Target, S-ribosylhomocysteine lyase from Streptococcus equi subsp. equi: MPKEVIVESFELDHTIVKAPYVRLISEEFGPQGDVITNFDVRLVQPNQAAIETAGLHTIEHLLAKLIRQRIDGMIDCSPFGCRTGFHLIMWGKHSSTDIAKIITSSLEEIATSITWEDVPGTTIESCGNYKDHSLFAAKEWAQLILKQGISDDPFNRHVTS

Starting minibinder, 77 residues: GRLEAARELREGADFDDEEGERAMNELSSAVEFYEQTRDEGDNDPVFAMIDEVLPEILARVDEATARRMIELVEILR

Predicted starting complex, target first:
Amino acid sequence: MPKEVIVESFELDHTIVKAPYVRLISEEFGPQGDVITNFDVRLVQPNQAAIETAGLHTIEHLLAKLIRQRIDGMIDCSPFGCRTGFHLIMWGKHSSTDIAKIITSSLEEIATSITWEDVPGTTIESCGNYKDHSLFAAKEWAQLILKQGISDDPFNRHVTS
Amino acid sequence: GRLEAARELREGADFDDEEGERAMNELSSAVEFYEQTRDEGDNDPVFAMIDEVLPEILARVDEATARRMIELVEILR
């Protein structure tokens, strides 16, 4: 018999969420009691817009650094294929509220003070598509997202500051 | 109209040098951002970016292409 598979992302009704938000997807427990927490960091309203590849790529590289500067235990921050947000995978338990604050603070730094020299991994040696970057788009998306506010609840907007 | 001009402008030109390619990526991203957000906010930063990168692009293309790109930017404004 083929293995039954449930993919959490396909169980979310994308028409009822209100981006930007952080949503706890799952907590996974290892055999030694270790915890891995997976977050849906949704920056753009599904089916209404998508961050273009150069902007998304620059945001990915910046978040890889900026989140690690703010909190221990980051495993990875990977863009969704639909280009509306990121999976954030963390060691340990974390609340959506705390993650939303960290993302907000990271985007504030992108919008106000990041320069091209601050973007990590922009060389042919350090990046798989090193020309596909836009700091302009990263900053403009950050500003727009911050203006909307990042909710810690995907369904009932609750922006804490 | 503006949507068709934006599409043509995003198709731009290809360059072999890193500076030209980056300038084109910034232009393309600025135009794509504008297409998605033009009714939601201030468009001045988009055109400031276009004005900043356009000279590098124009210096790398033939005269006919340069004139076309200038025309397309004016349609977007």

The site comprised the target's A49–E52 loop, its Y130–S134 loop, the following helix carrying F136, E140 and W141, and nearby W116. The binder laid helix 2 across this surface, with M49 reaching in from helix 3. All structures and binding outcomes here are predictions, with no experimental measurements behind them. Each variant was compared with the parent sequence, meaning the best design at that point.

## Variant 1

R22V with A30I was far inferior by the score. In the parent sequence, these helix 2 residues lay against the target's W116 and F136, respectively; the variant could not be placed reliably. Valine may have been too short to reach W116, or isoleucine too bulky beside F136, but the pair did not separate these possibilities.

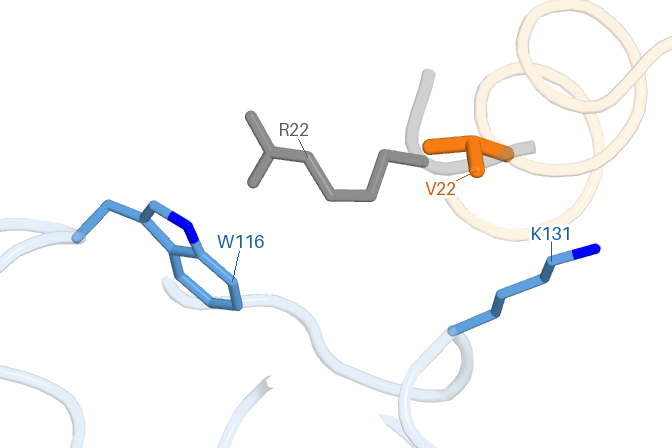
R22V near target W116 and K131, with the old side chain in gray, the new one in orange and target residues in blue. Throughout, dashed lines are the polar contacts of just the one model drawn; the description keeps to bonds found in a majority of the models.

## Variant 2

Combining E40S and M49E gave what was expected to be a weaker binder. The binder's loop residue E40 had only grazed target L144 and K147, while M49 had rested on target F136. No dependable pose emerged. A carboxylate is plausibly a poor replacement for methionine against an aromatic ring.

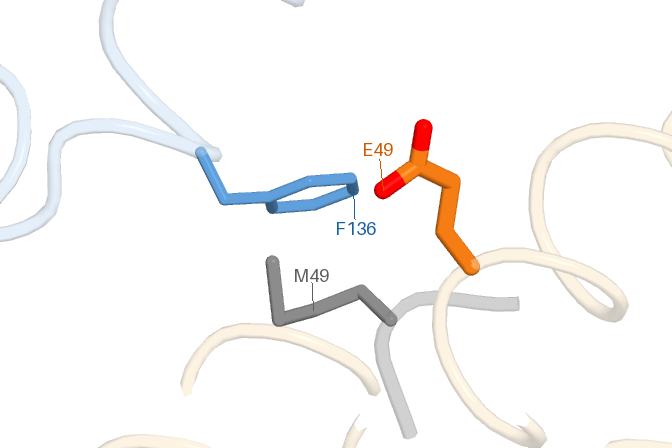
M49E beside target F136, with the variant laid onto the earlier design's pose.

## Variant 3

E21A and Q36L left the score about level, and the parent sequence was kept. Alanine still touched target K131. Leucine gave up glutamine's contact with target A49 and hydrogen bond to the A50 backbone, and met W141 instead. Binder F33 also gained contacts with target F136 and L144, so new nonpolar packing may have offset the lost bond.

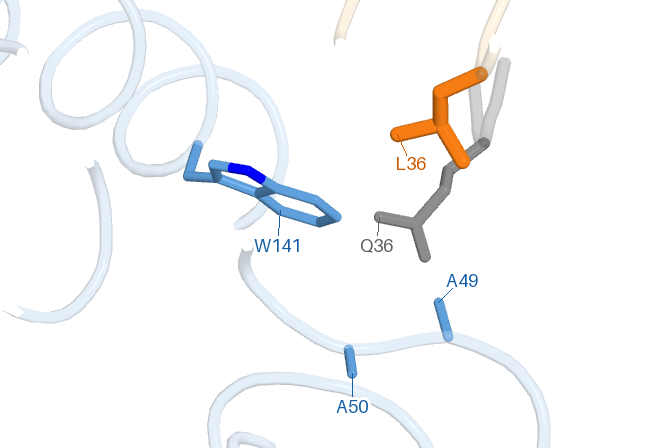
Q36L with target A49, A50 and W141.

## Variant 4

The N25G, M49E variant was expected to be a much weaker binder. Binder N25 had hydrogen-bonded to the backbone of target K131, and M49 had covered F136; now the binding mode was uncertain. The drop exceeded that of variant 2, which shared M49E, suggesting an added cost from glycine, which has no side chain to bond with and tends to destabilize helices.

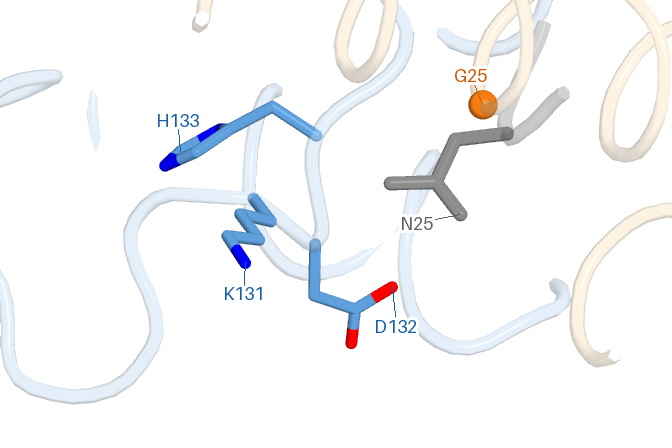
N25G with target K131, D132 and H133.

## Variant 5

By the score, Q36S plus T37L was far inferior. Binder Q36 had reached the backbone of target A50, and T37 had sat against W141. The variant had no trustworthy pose. Since variant 3 lost the A50 bond without harm, likelier causes were serine's inability to supply replacement packing or a poor fit of leucine at 37.

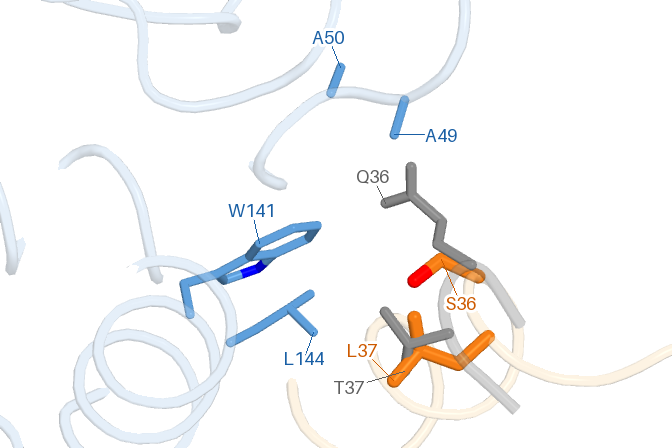
Q36S and T37L with target A49, A50, W141 and L144.

## Variant 6

R22M and N25H together were expected to weaken binding. Methionine did not maintain arginine's contact with target W116. Histidine kept the bond to the target's K131 backbone, touched A54 and D132, and hydrogen-bonded to D132, while binder E26 lost its bond to the L135 backbone. The added contacts perhaps could not repay the loss of arginine against a tryptophan ring.

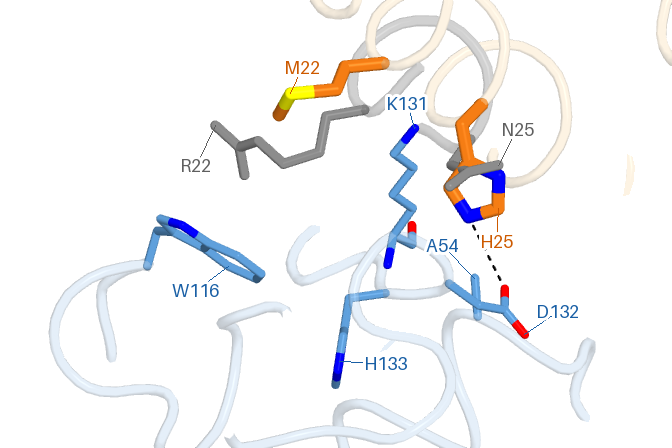
N25H and R22M with target A54, W116 and K131–H133.

## Variant 7

N25S with M49K was superior by the score and became the parent sequence. Where asparagine had bonded to the backbone of target K131, serine bonded to those of both K131 and H133, suggesting that a small hydroxyl fitted this loop well. Lysine preserved methionine's contact with target F136, offering a long aliphatic stem and a positive charge that can suit an aromatic ring. Either mutation could have supplied the gain.

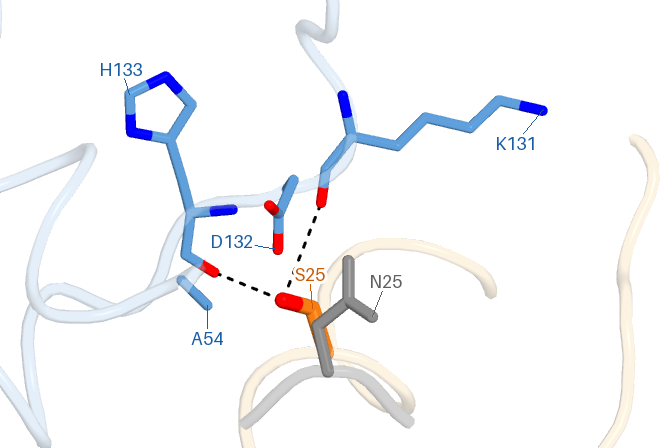
N25S with target A54 and K131–H133.

## Variant 8

With R10K and L27F, the design was expected to be a stronger binder, and both were carried forward. On helix 1, R10 had lacked a steady partner, whereas lysine formed a salt bridge with target D132. Position 27 made no lasting target contact either way, so any effect there was presumably through the binder's own packing. Binder E26 also gained contact with target F136, although binder R7 came near the like-charged target R83.

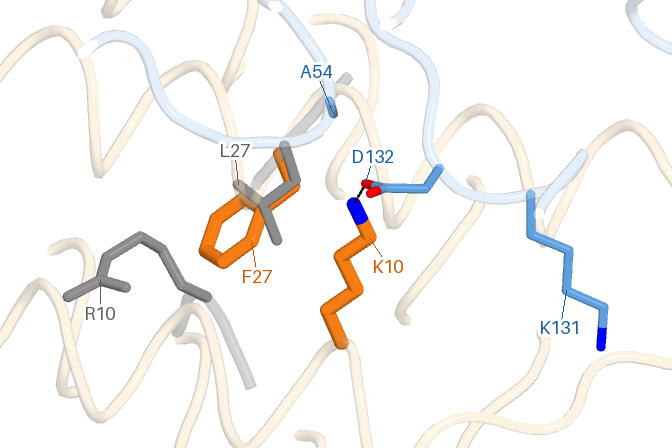
R10K and L27F with target A54, K131 and D132, the old binder laid onto the new pose.

## Variant 9

R22W and S29K made a variant far inferior by the score. Binder R22 had contacted target W116, and S29 had nestled against target E52 and hydrogen-bonded to it. No reliable complex was obtained. Although lysine could complement E52 in charge, it may not have fitted a space occupied by serine, and tryptophan at 22 also added bulk.

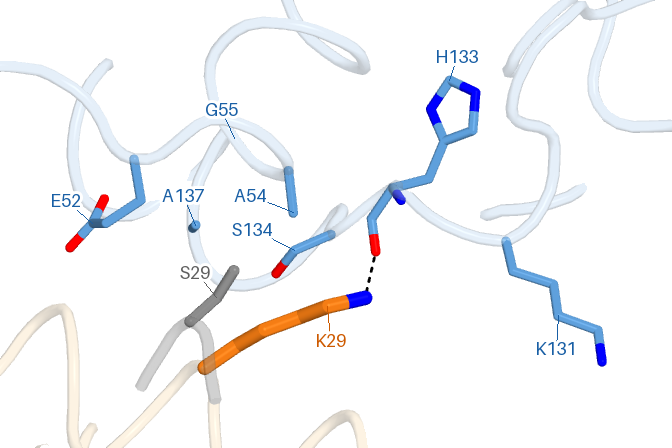
S29K amid target residues including E52, A54, H133 and S134.

## Variant 10

A weaker binder was expected from K10N with R22F. Asparagine lost the salt bridge to target D132. Phenylalanine kept arginine's contact with target W116 and added Y130 and K131. This broader packing apparently did not make up for removing two positive side chains, though their separate costs were unresolved.

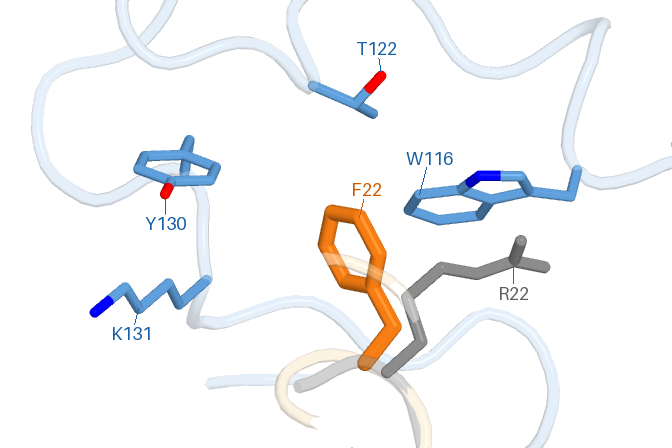
R22F with target W116, T122, Y130 and K131.

## Variant 11

R22K paired with F33S was expected to bind far more weakly. Binder F33 had lain across target E140 and W141, and R22 against W116; the variant found no convincing placement. Removing the phenyl ring was the more drastic change and probably the costlier, but lysine also lacks arginine's flat guanidinium group.

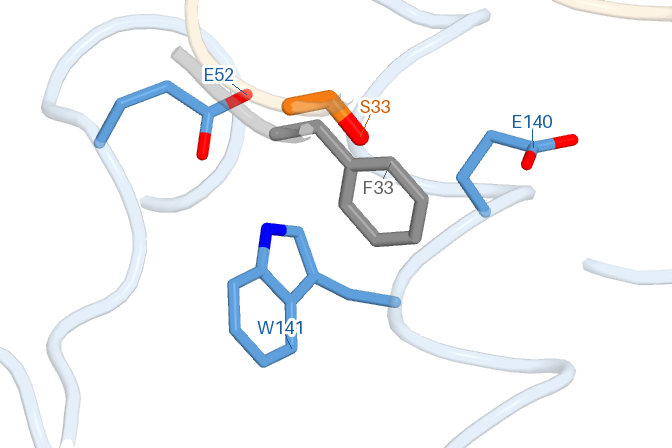
F33S with target E52, E140 and W141.

## Variant 12

K10R and Q36N proved inferior by the score. Arginine hydrogen-bonded to the backbone of target K131 in place of lysine's salt bridge to D132. Asparagine retained both contacts that Q36 made in the parent sequence, with the target's A50 backbone and W141. The contacts thus pointed toward the lost salt bridge, without excluding a cost from shortening residue 36.

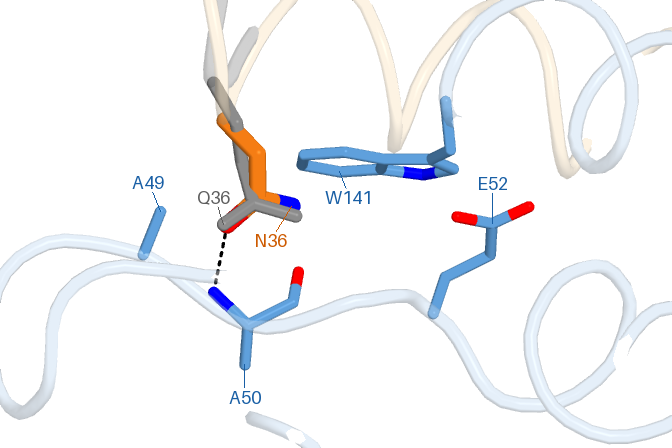
Q36N with target A49, A50, E52 and W141.

## Variant 13

The helix 1 mutations L3I and G12A were superior by the score and entered the parent sequence. Neither position had a steady target contact before or after, so the interface did not explain the result. Alanine favors helices more than glycine does and may have steadied the fold.

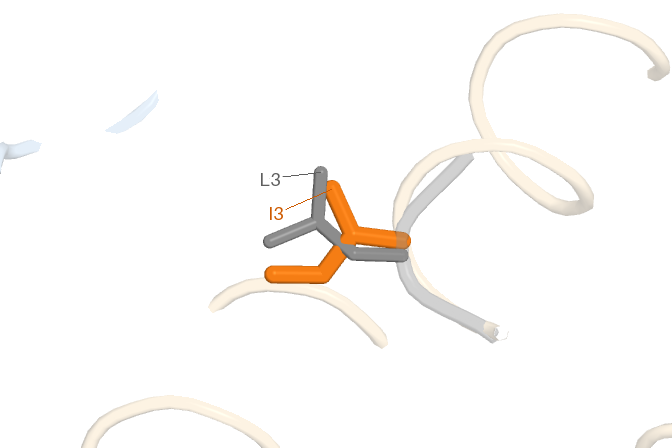
L3I, with no target residue close enough to be drawn.

## Variant 14

E21Q plus S25M was expected to give a weaker binder. In the parent sequence, E21 formed a salt bridge with target K131, which neutral glutamine only brushed. Methionine touched target A54 and D132 but could not reproduce serine's bonds to the K131 and H133 backbones. Variant 3 had tolerated a neutral residue at 21, hinting that the serine mattered more.

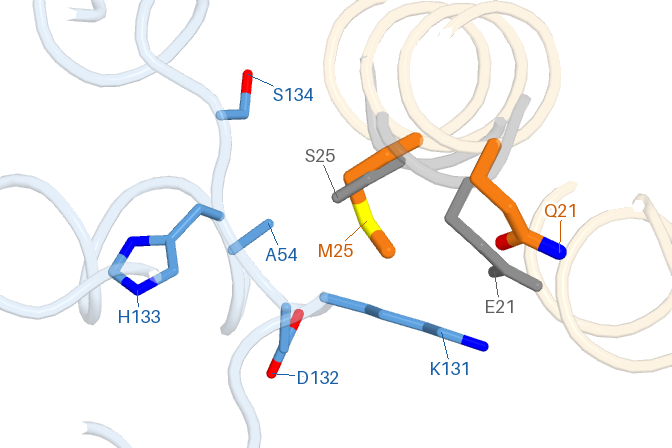
S25M and E21Q with target A54 and K131–S134.

## Variant 15

Introducing E32D and F33T left the design far inferior by the score. Aspartate still touched target E52 but brought the two negative charges close together. Threonine hydrogen-bonded to E52 and kept contact with E140, yet lost W141. Charge repulsion and the missing aromatic ring could both have contributed, the latter echoing variant 11.

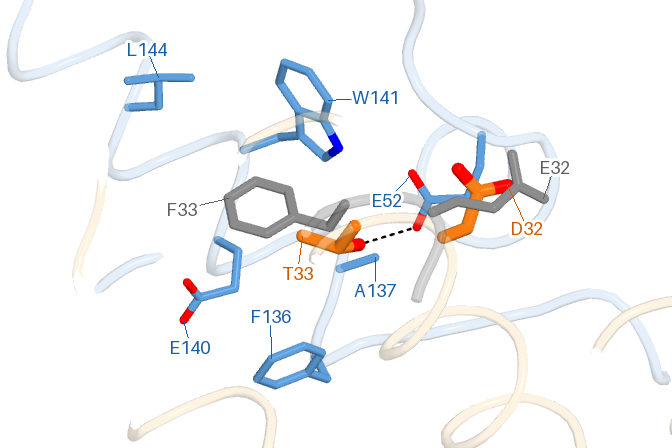
F33T and E32D with target residues including E52, E140 and W141.

## Variant 16

The variant carrying K49E and R60H was expected to be a weaker binder. Residue 49 still lay against target F136, and residue 60, further along helix 3, had no steady target contact in either form. As in variants 2 and 4, a negative charge beside F136 was a plausible liability, though it was never tested alone.

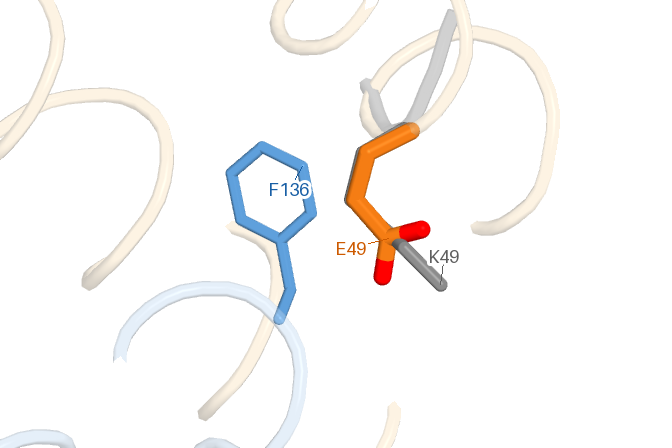
K49E beside target F136.

## Variant 17

E21D with E40Q was about equal by the score and was not adopted. Aspartate preserved the packing and salt bridge with target K131, and glutamine settled against target L144, which E40 had only skimmed. Binder D14 also gained a salt bridge to K131. These additions brought no clear predicted benefit.

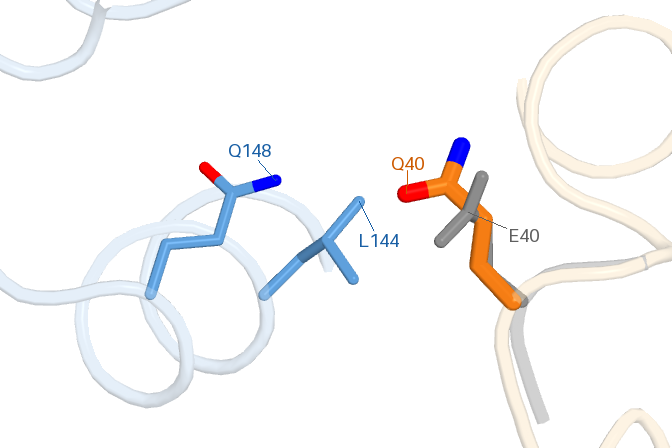
E40Q with target L144 and Q148.

## The resulting design

The best design was variant 13, far superior to the start by the score. It carried L3I, R10K, G12A, N25S, L27F and M49K.

Final sequence: GRIEAARELKEAADFDDEEGERAMSEFSSAVEFYEQTRDEGDNDPVFAKIDEVLPEILARVDEATARRMIELVEILR

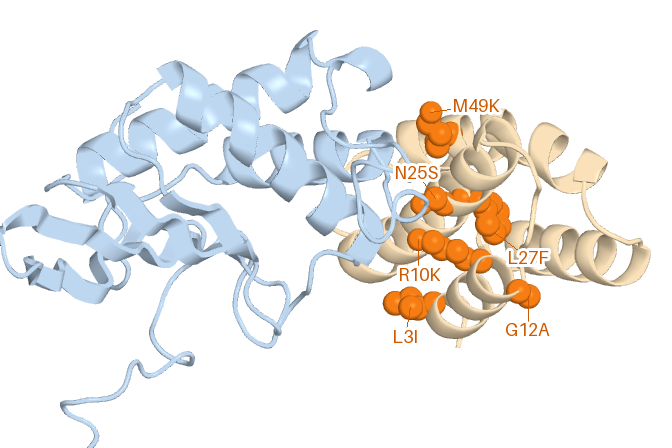
The whole final complex, with the target in pale blue, the binder in pale orange and side chains that differ from the start as orange spheres.

## What the target wanted

The predictions favored a helix 2 that met the target's aromatic residues with large side chains at 22 and 33: arginine against W116, and phenylalanine against E140 and W141. Between them, small residues were preferred, with binder S25 bonding to the target's K131 and H133 backbones, S29 bonding to E52, and A30 lying against F136. Binder Q36 and T37 extended the interface over target A50, W141 and L144. From the flanking helices, lysine was favored at 10, pairing with target D132, and at 49, against F136. Binder positions 21 and 40 appeared more tolerant.

Because mutations came in pairs, these preferences remained inferences. The predictions argued against glycine or bulky residues at 25, larger side chains at 29 or 30, replacing R22, small polar residues at 33, giving up the K10 salt bridge, and placing negative charge close to the target's F136 or E52.